The target was 2-oxo-4-hydroxy-4-carboxy-5-ureidoimidazoline decarboxylase from Actinokineospora.

Target sequence: MSSLLELLNGADEADAVADLSRCCGSARWARAVVAQRPFRSLGEVDEVSATVLATLDWAEVLPLLDQVPRVRERWPDLGRAELIYEQRVGHPFTLCTAGLGRDEVLALLRHRSGNDRAVERAAAVGELARVVAIRLRGLVLRPTRVECPQWHRRPGGDLPRGR

Starting minibinder sequence: MSDEEKVLKELEKLKKKYPKHFDDKDVKFLVDFHVENGGDPDAFIDLTIEFVKKNPNPDKEFAFDAALFIDSKLYK

A model of the two together, with the target as the first chain:
């Protein structure tokens, strides 16, 4: 059993909710995920997490998107393109950037700006779920309440802080 | 008339002339983009026209690309 499963399955309910809330700022999500314990695999955790996120209404989702670092923090020269996406789409551009380079991110900004509203909202929730999956893994490495450094920096990498 | 009204009026004309390039959402987006960033409305319209002529076969990303083009010329 992975260390994440041991942490999640073994924690008191209040501690589990607190740890999960640091991965995603929705108490409703955190309680719903805790309610599905025990988990048998990391895949099950990710599936439950994503399913619960998809049940949130848009007003609940919007503040969670704000908690995902902006791509312009890592690639400042994409800042104007990211702002243009936000003006066109009406919510922050949310992307799990693990394994992506600048040109790929720009192509995604262009592509997603053209999506129908419902398609793009679902895409944003899907990317949030991927970010949360990475943050969940970070609980094992740092069981306290820190932003996962690995999101915007691999060993040797660098990313400027944005607002 | 206001700069916003001028830009709206001219973009509605462009939508009629170039229906492949613009729908109602694109016009609203580009008007809002101008309002948010300001600048010379005539230059905004001229750059929009230039980008249309450079892109005779638009795709669904056209309006985003137009805004990015205009931004690089006016607001950089």
């Amino acid at each position: 059993m992975s260390s994440l499963l041991e942490l999640l399955n073994g924690a008191d309910e209040a501690d589990a909710v607190a740890d999960l809330s640091r991965c995603c700022g929705s108490a409703r999500w955190a309680r719903a995920v805790v309610a599905q314990r025990p988990f048998r695999s990391l895949g099950e955790v990710d599936e439950v997490s994503a399913t619960v996120l998809a049940t949130l209404d848009w007003a609940e989702v919007l503040p969670l998107l704000d908690q995902v670092p902006r791509v312009r923090e890592r690639w400042p020269d994409l800042g104007r393109a990211e702002l243009i996406y936000e003006q066109r789409v009406g919510h922050p551009f949310t992307l799990c950037t693990a394994g992506l380079g600048r040109d790929e991110v720009l192509a995604l900004l262009r592509h997603r700006s053209g999506n129908d509203r419902a398609v793009e909202r679902a895409a944003a929730v899907g990317e949030l779920a991927r970010v949360v999956a990475i943050r969940l893994r970070g609980l094992v490495l740092r069981p306290t309440r820190v932003e996962c450094p690995q999101w915007h920096r691999r060993p040797g990498g660098d990313l400027p802080r944005g607002r | 008339m206001s700069d916003e009204e001028k830009v709206l009026k001219e973009l509605e004309k462009l939508k009629k002339k170039y229906p492949k390039h613009f729908d109602d959402k694109d016009v609203k987006f580009l008007v809002d983009f101008h309002v948010e960033n300001g600048g010379d409305p005539d230059a905004f319209i001229d750059l929009t026209i230039e980008f249309v002529k450079k892109n005779p076969n638009p795709d669904k990303e056209f309006a985003f690309d137009a805004a990015l083009f205009i931004d690089s010329k006016l607001y950089k």

All structures and outcomes below were predicted by computation, and none was tested experimentally.

## Step 1: position 60

The first variant changed K to Y at position 60 of the binder, and was predicted to destabilize binding severely. In the parent sequence, the best design so far, this loop lysine lay against target G114 and hydrogen-bonded to N115. With tyrosine, no reliable binding arrangement emerged. A rigid ring may have been unable to follow the flexible lysine's path.

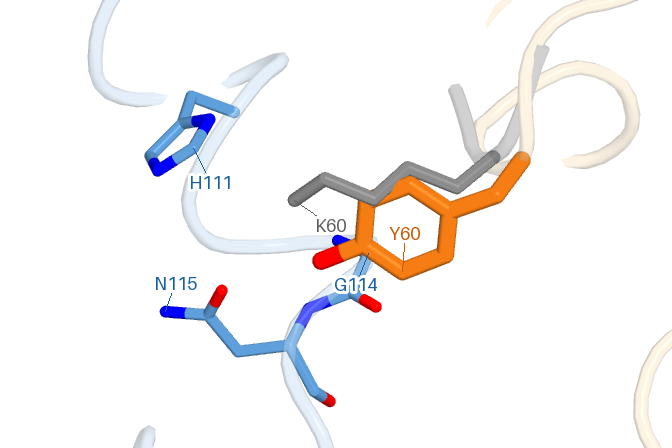
K to Y at position 60, overlaid on the parent pose, with the old side chain gray, the new one orange, and target H111, G114 and N115 blue. These views use one predicted model apiece and draw its polar contacts as dashes; the text counts only contacts that most of the models share.

## Step 2: position 68

Here L to W at position 68 was examined, and it greatly diminished predicted binding. The leucine, in binder helix 4, had rested on target A81, whereas the variant could not be placed with confidence. Close packing against a small alanine probably left little room for an indole.

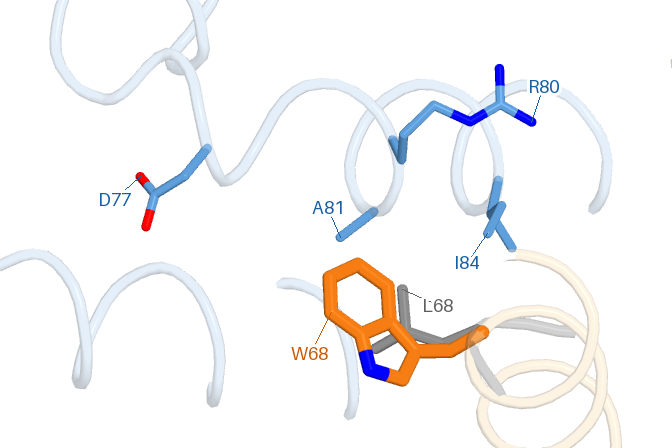
L to W at position 68, overlaid near target R80, A81 and I84.

## Step 3: position 65

With D to N at position 65, the modelled complex was likely much looser than with the parent sequence. The helix 4 aspartate had formed a salt bridge with target R110, and the variant's position on the target was uncertain. Asparagine has nearly the same shape but is neutral, which suggested that the charge mattered.

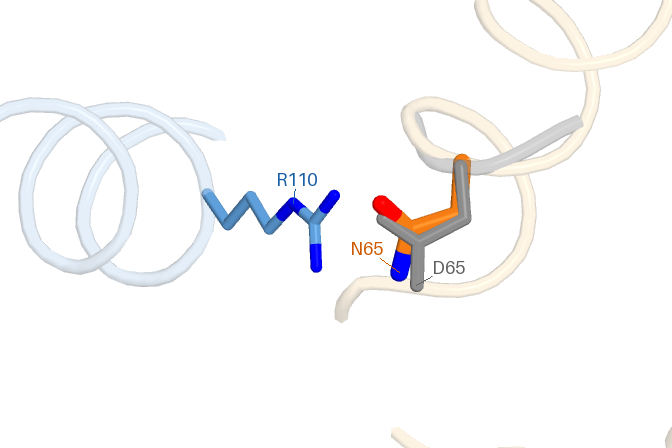
D to N at position 65, beside target R110.

## Step 4: position 67

For A to M at position 67, the computed verdict was strongly destabilizing for binding. The helix 4 alanine had sat against target I84, and methionine gave no dependable complex. The longer side chain may have held the two surfaces apart.

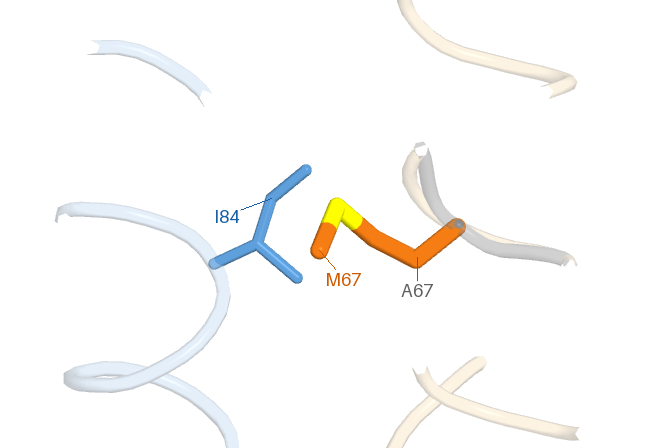
A to M at position 67, overlaid near target I84.

## Step 5: position 71

This step examined D to W at position 71, which sharply reduced predicted binding. The helix 4 aspartate had touched target R80 and I84 and paired with the charge of R80. The variant had no clear placement, perhaps through lost charge, added bulk or both.

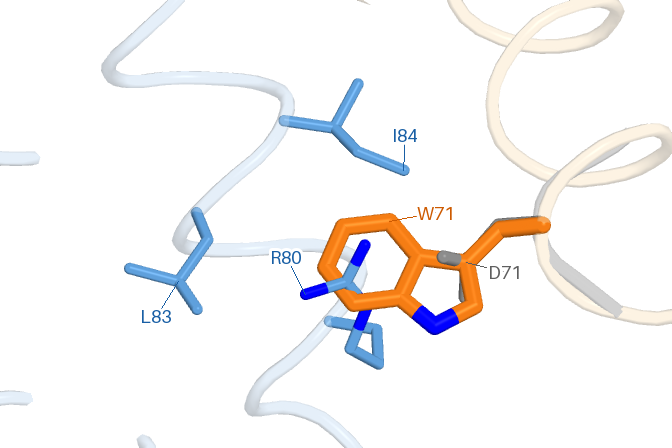
D to W at position 71, overlaid near target R80, L83 and I84.

## Step 6: position 65

The binder bearing D to R at position 65 was expected to form a far looser complex. Its bound geometry was unresolved, but replacing the acidic partner of target R110 with another arginine plausibly turned attraction into repulsion.

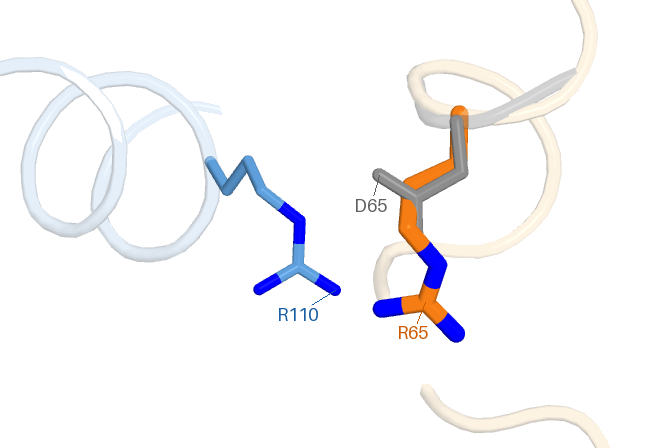
D to R at position 65, overlaid near target R110.

## Step 7: position 29

The change was F to L at position 29, and the prediction was a large loss of binding. The phenylalanine, in binder helix 2, had spread across target I84, Q87 and R88. Leucine gave no convincing fit, suggesting that hydrophobicity without the broad ring was insufficient.

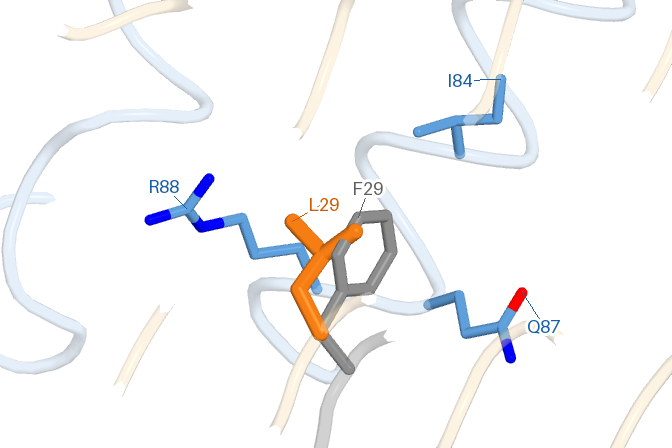
F to L at position 29, beside target I84, Q87 and R88.

## Step 8: position 29

Here F to R at position 29 was examined, and modelled binding fell steeply. The variant's contacts could not be assigned reliably. Arginine probably covered target I84 less well than the ring had, while bringing positive charge toward R88.

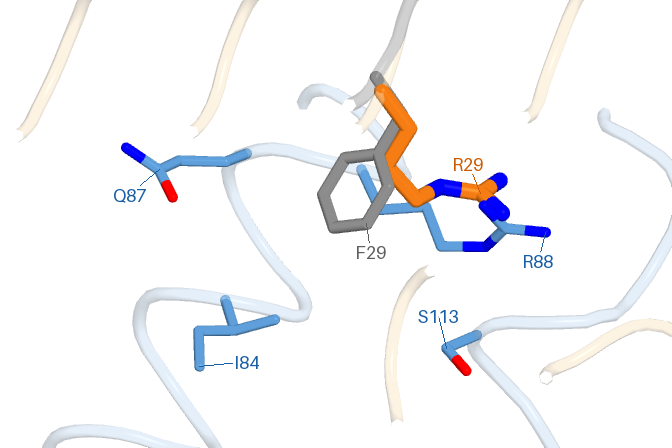
F to R at position 29, overlaid near target I84, Q87, R88 and S113.

## Step 9: position 65

The complex carrying D to P at position 65 was predicted to be much looser, and its arrangement was uncertain. Proline could not replace the salt bridge to target R110 and, lacking a backbone amide hydrogen, may also have disturbed binder helix 4.

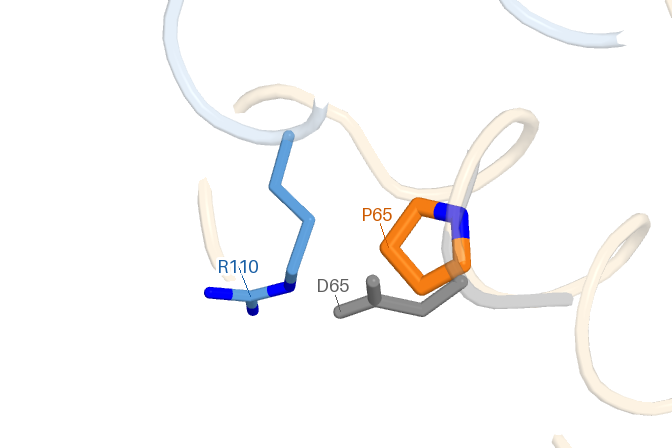
D to P at position 65, overlaid near target R110.

## Step 10: position 29

The substitution F to Q at position 29 was computed to be strongly destabilizing for binding. No trustworthy placement resulted. Like leucine and arginine, glutamine presumably could not reproduce the aromatic surface that had met target I84, Q87 and R88.

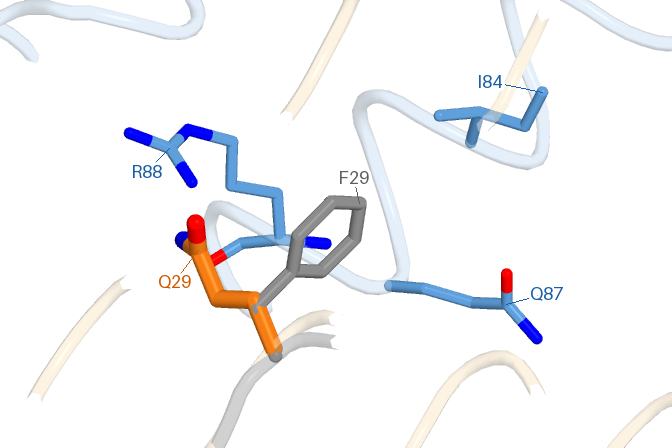
F to Q at position 29, overlaid near target I84, Q87 and R88.

## Step 11: position 64

This step examined F to M at position 64, which greatly weakened predicted binding. The helix 4 phenylalanine had nestled among target A81, I84, Y85, L109, R110 and S113. Methionine left the complex poorly defined, possibly because a thin, flexible chain filled this pocket incompletely. The starting design remained the parent sequence.

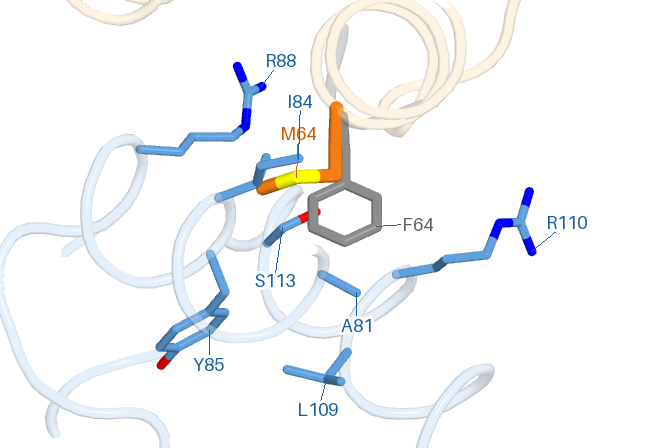
F to M at position 64, overlaid among target A81, I84, Y85, L109, R110 and S113.

## Step 12: position 36

With E to K at position 36, the modelled complex was likely tighter. Both side chains, on binder helix 2, only grazed target Q87. Elsewhere, binder K25 came near the similarly charged target R88, and binder F29 lost its contact with target Q87. These contacts did not explain the gain. K36 was carried into the parent sequence.

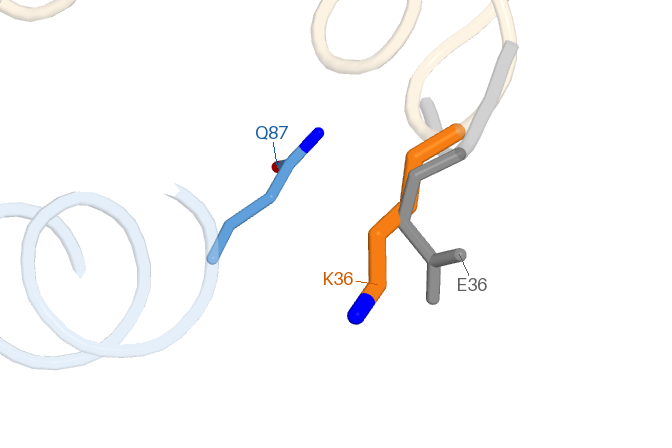
E to K at position 36, beside target Q87.

## Step 13: position 25

For K to R at position 25, the predicted verdict was strongly stabilizing for binding. Both residues placed a positive charge from binder helix 2 near target R88, but arginine also hydrogen-bonded to the backbone of target N115. Binder F29 regained its contact with target Q87. A larger, flatter group able to reach the target backbone may have supplied the benefit. R25 joined K36 in the parent sequence.

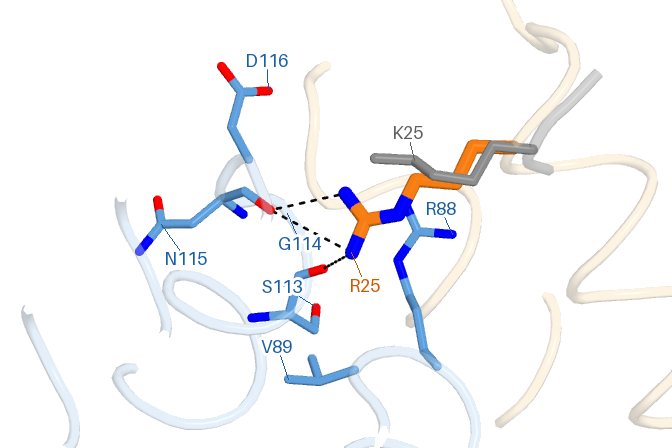
K to R at position 25, beside target R88, G114 and N115.

## Step 14: position 61

Here E to S at position 61 was examined, and it enhanced predicted binding. The helix 4 glutamate had lain against target R110 and H111, forming a salt bridge with R110. Serine touched R110 and hydrogen-bonded to it instead. Binder D65 gained packing against that arginine, while binder K60 lost a hydrogen bond to the backbone of target H111.

The smaller residue may have let target R110 settle against binder D65, making up for the lost salt bridge. S61 was kept alongside R25 and K36.

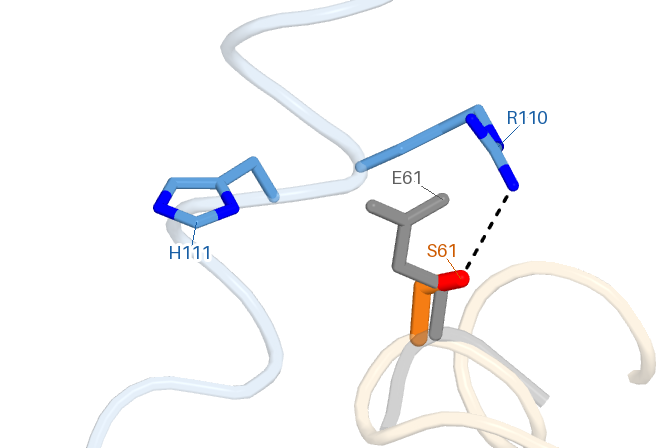
E to S at position 61, beside target R110 and H111.

## Step 15: position 36

The complex bearing K to H at position 36 was expected to be about as tight as that of the parent sequence. Histidine, like lysine, merely brushed target Q87. The earlier gain here may therefore have owed more to removing glutamate than to adding lysine. K36 stayed.

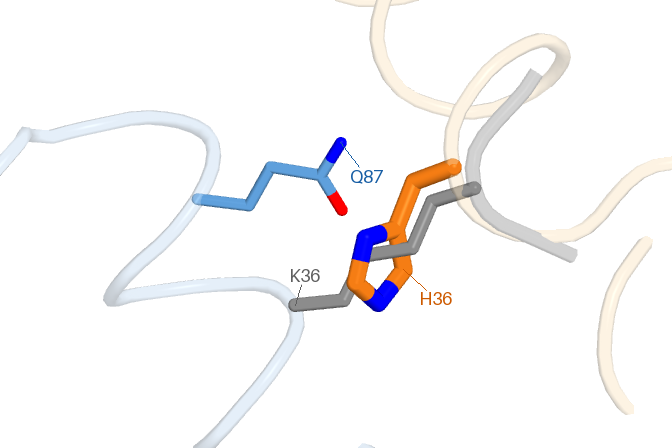
K to H at position 36, beside target Q87.

## Step 16: position 75

The change was Y to H at position 75, and the computed effect on binding was about neutral. The helix 4 tyrosine had scarcely reached target R80, and histidine made no lasting contact. Binder K36 gained packing against target Q87, while binder D71 lost it against target I84. The position appeared peripheral, and Y75 was retained.

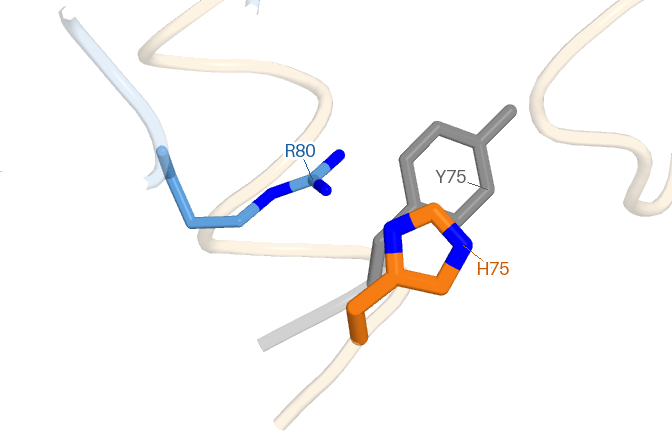
Y to H at position 75, near target R80.

## Step 17: position 64

This step examined F to Q at position 64, which greatly diminished modelled binding. Glutamine hydrogen-bonded to the backbone of target A81 and still touched I84 and S113, but no longer met Y85, L109 or R110. Binder D65 and D71 also lost packing against target R110 and I84, respectively. As with methionine, the pocket seemed to need the ring, and a hydrogen bond did not compensate. F64 stayed.

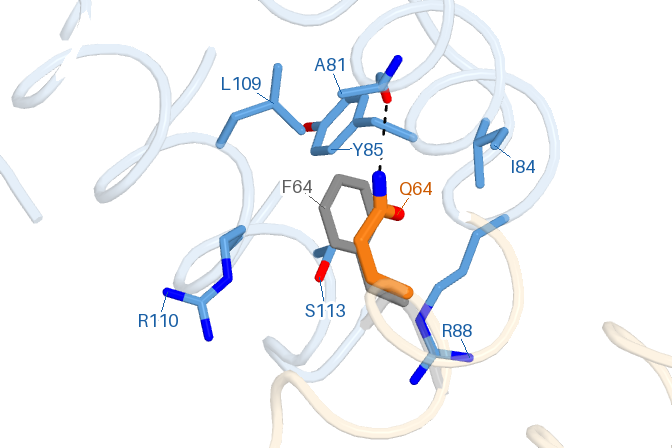
F to Q at position 64, among target A81, I84, Y85, L109, R110 and S113.

## Step 18: position 26

With D to L at position 26, the predicted complex was about as tight as before. The helix 2 aspartate's salt bridge to target R88 gave way to a glancing contact. Binder R25 traded its hydrogen bond to target N115 for packing against R88 and a bond to its backbone, and binder D59 gained a salt bridge with target R110.

Meanwhile, binder F29 lost contact with target I84, and binder S61 lost its hydrogen bond to target R110. Gains and losses may have cancelled, and the parent sequence kept D26.

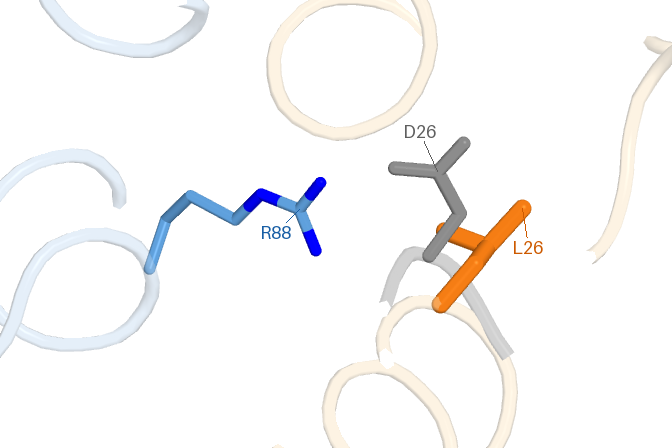
D to L at position 26, beside target R88.

## Step 19: position 25

For R to W at position 25, the predicted verdict was roughly neutral for binding. Whereas arginine had hydrogen-bonded to the backbone of target N115, tryptophan bonded to that of R88 and lay against R88 and G114. Both offer a flat group with a hydrogen-bond donor, which may explain why they fared alike. R25 was retained.

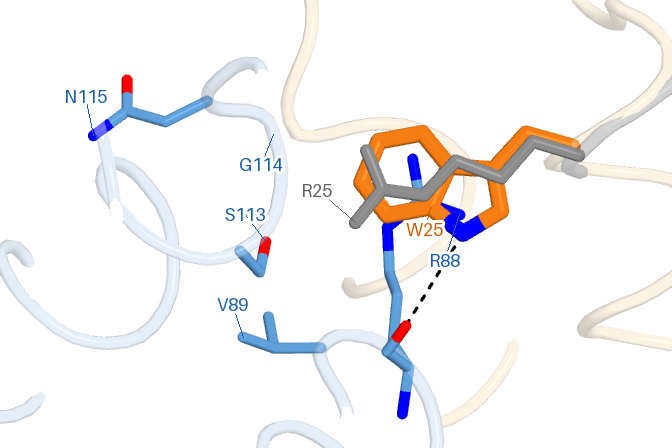
R to W at position 25, beside target R88, G114 and N115.

## The resulting design and the target's preferences

The best design came from step 14 and combined K to R at position 25, E to K at position 36 and E to S at position 61. It was predicted to bind far better than the starting design, with a confidently modelled interface.

Final sequence: MSDEEKVLKELEKLKKKYPKHFDDRDVKFLVDFHVKNGGDPDAFIDLTIEFVKKNPNPDKSFAFDAALFIDSKLYK

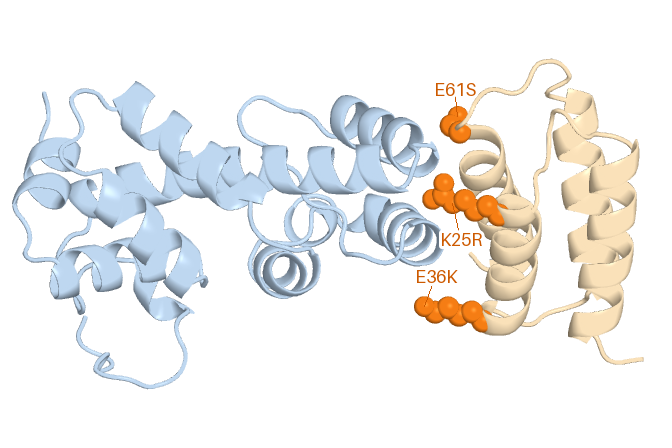
The whole final complex, with the target pale blue, the binder pale orange and the side chains that differ from the start as orange spheres.

The predictions favored phenylalanine at binder positions 29 and 64, the former over target I84, Q87 and R88, and the latter in the pocket that included Y85 and L109. Nearby, they favored a small A67 and an aliphatic L68 over the bulkier residues tried. Around this core, they preferred acidic binder residues at 65 and 71, facing target R110 and R80, and lysine at 60, reaching target G114 and N115.

Binder position 25 did best with arginine or tryptophan, each able to bond to the target backbone. Serine was preferred to glutamate at 61, and lysine or histidine to glutamate at 36, while 26 tolerated leucine and 75 tolerated histidine. The changes to avoid, according to the predictions, were removing either core ring, adding bulk at 67 or 68, replacing the aspartate at 65 or 71, and putting tyrosine at 60.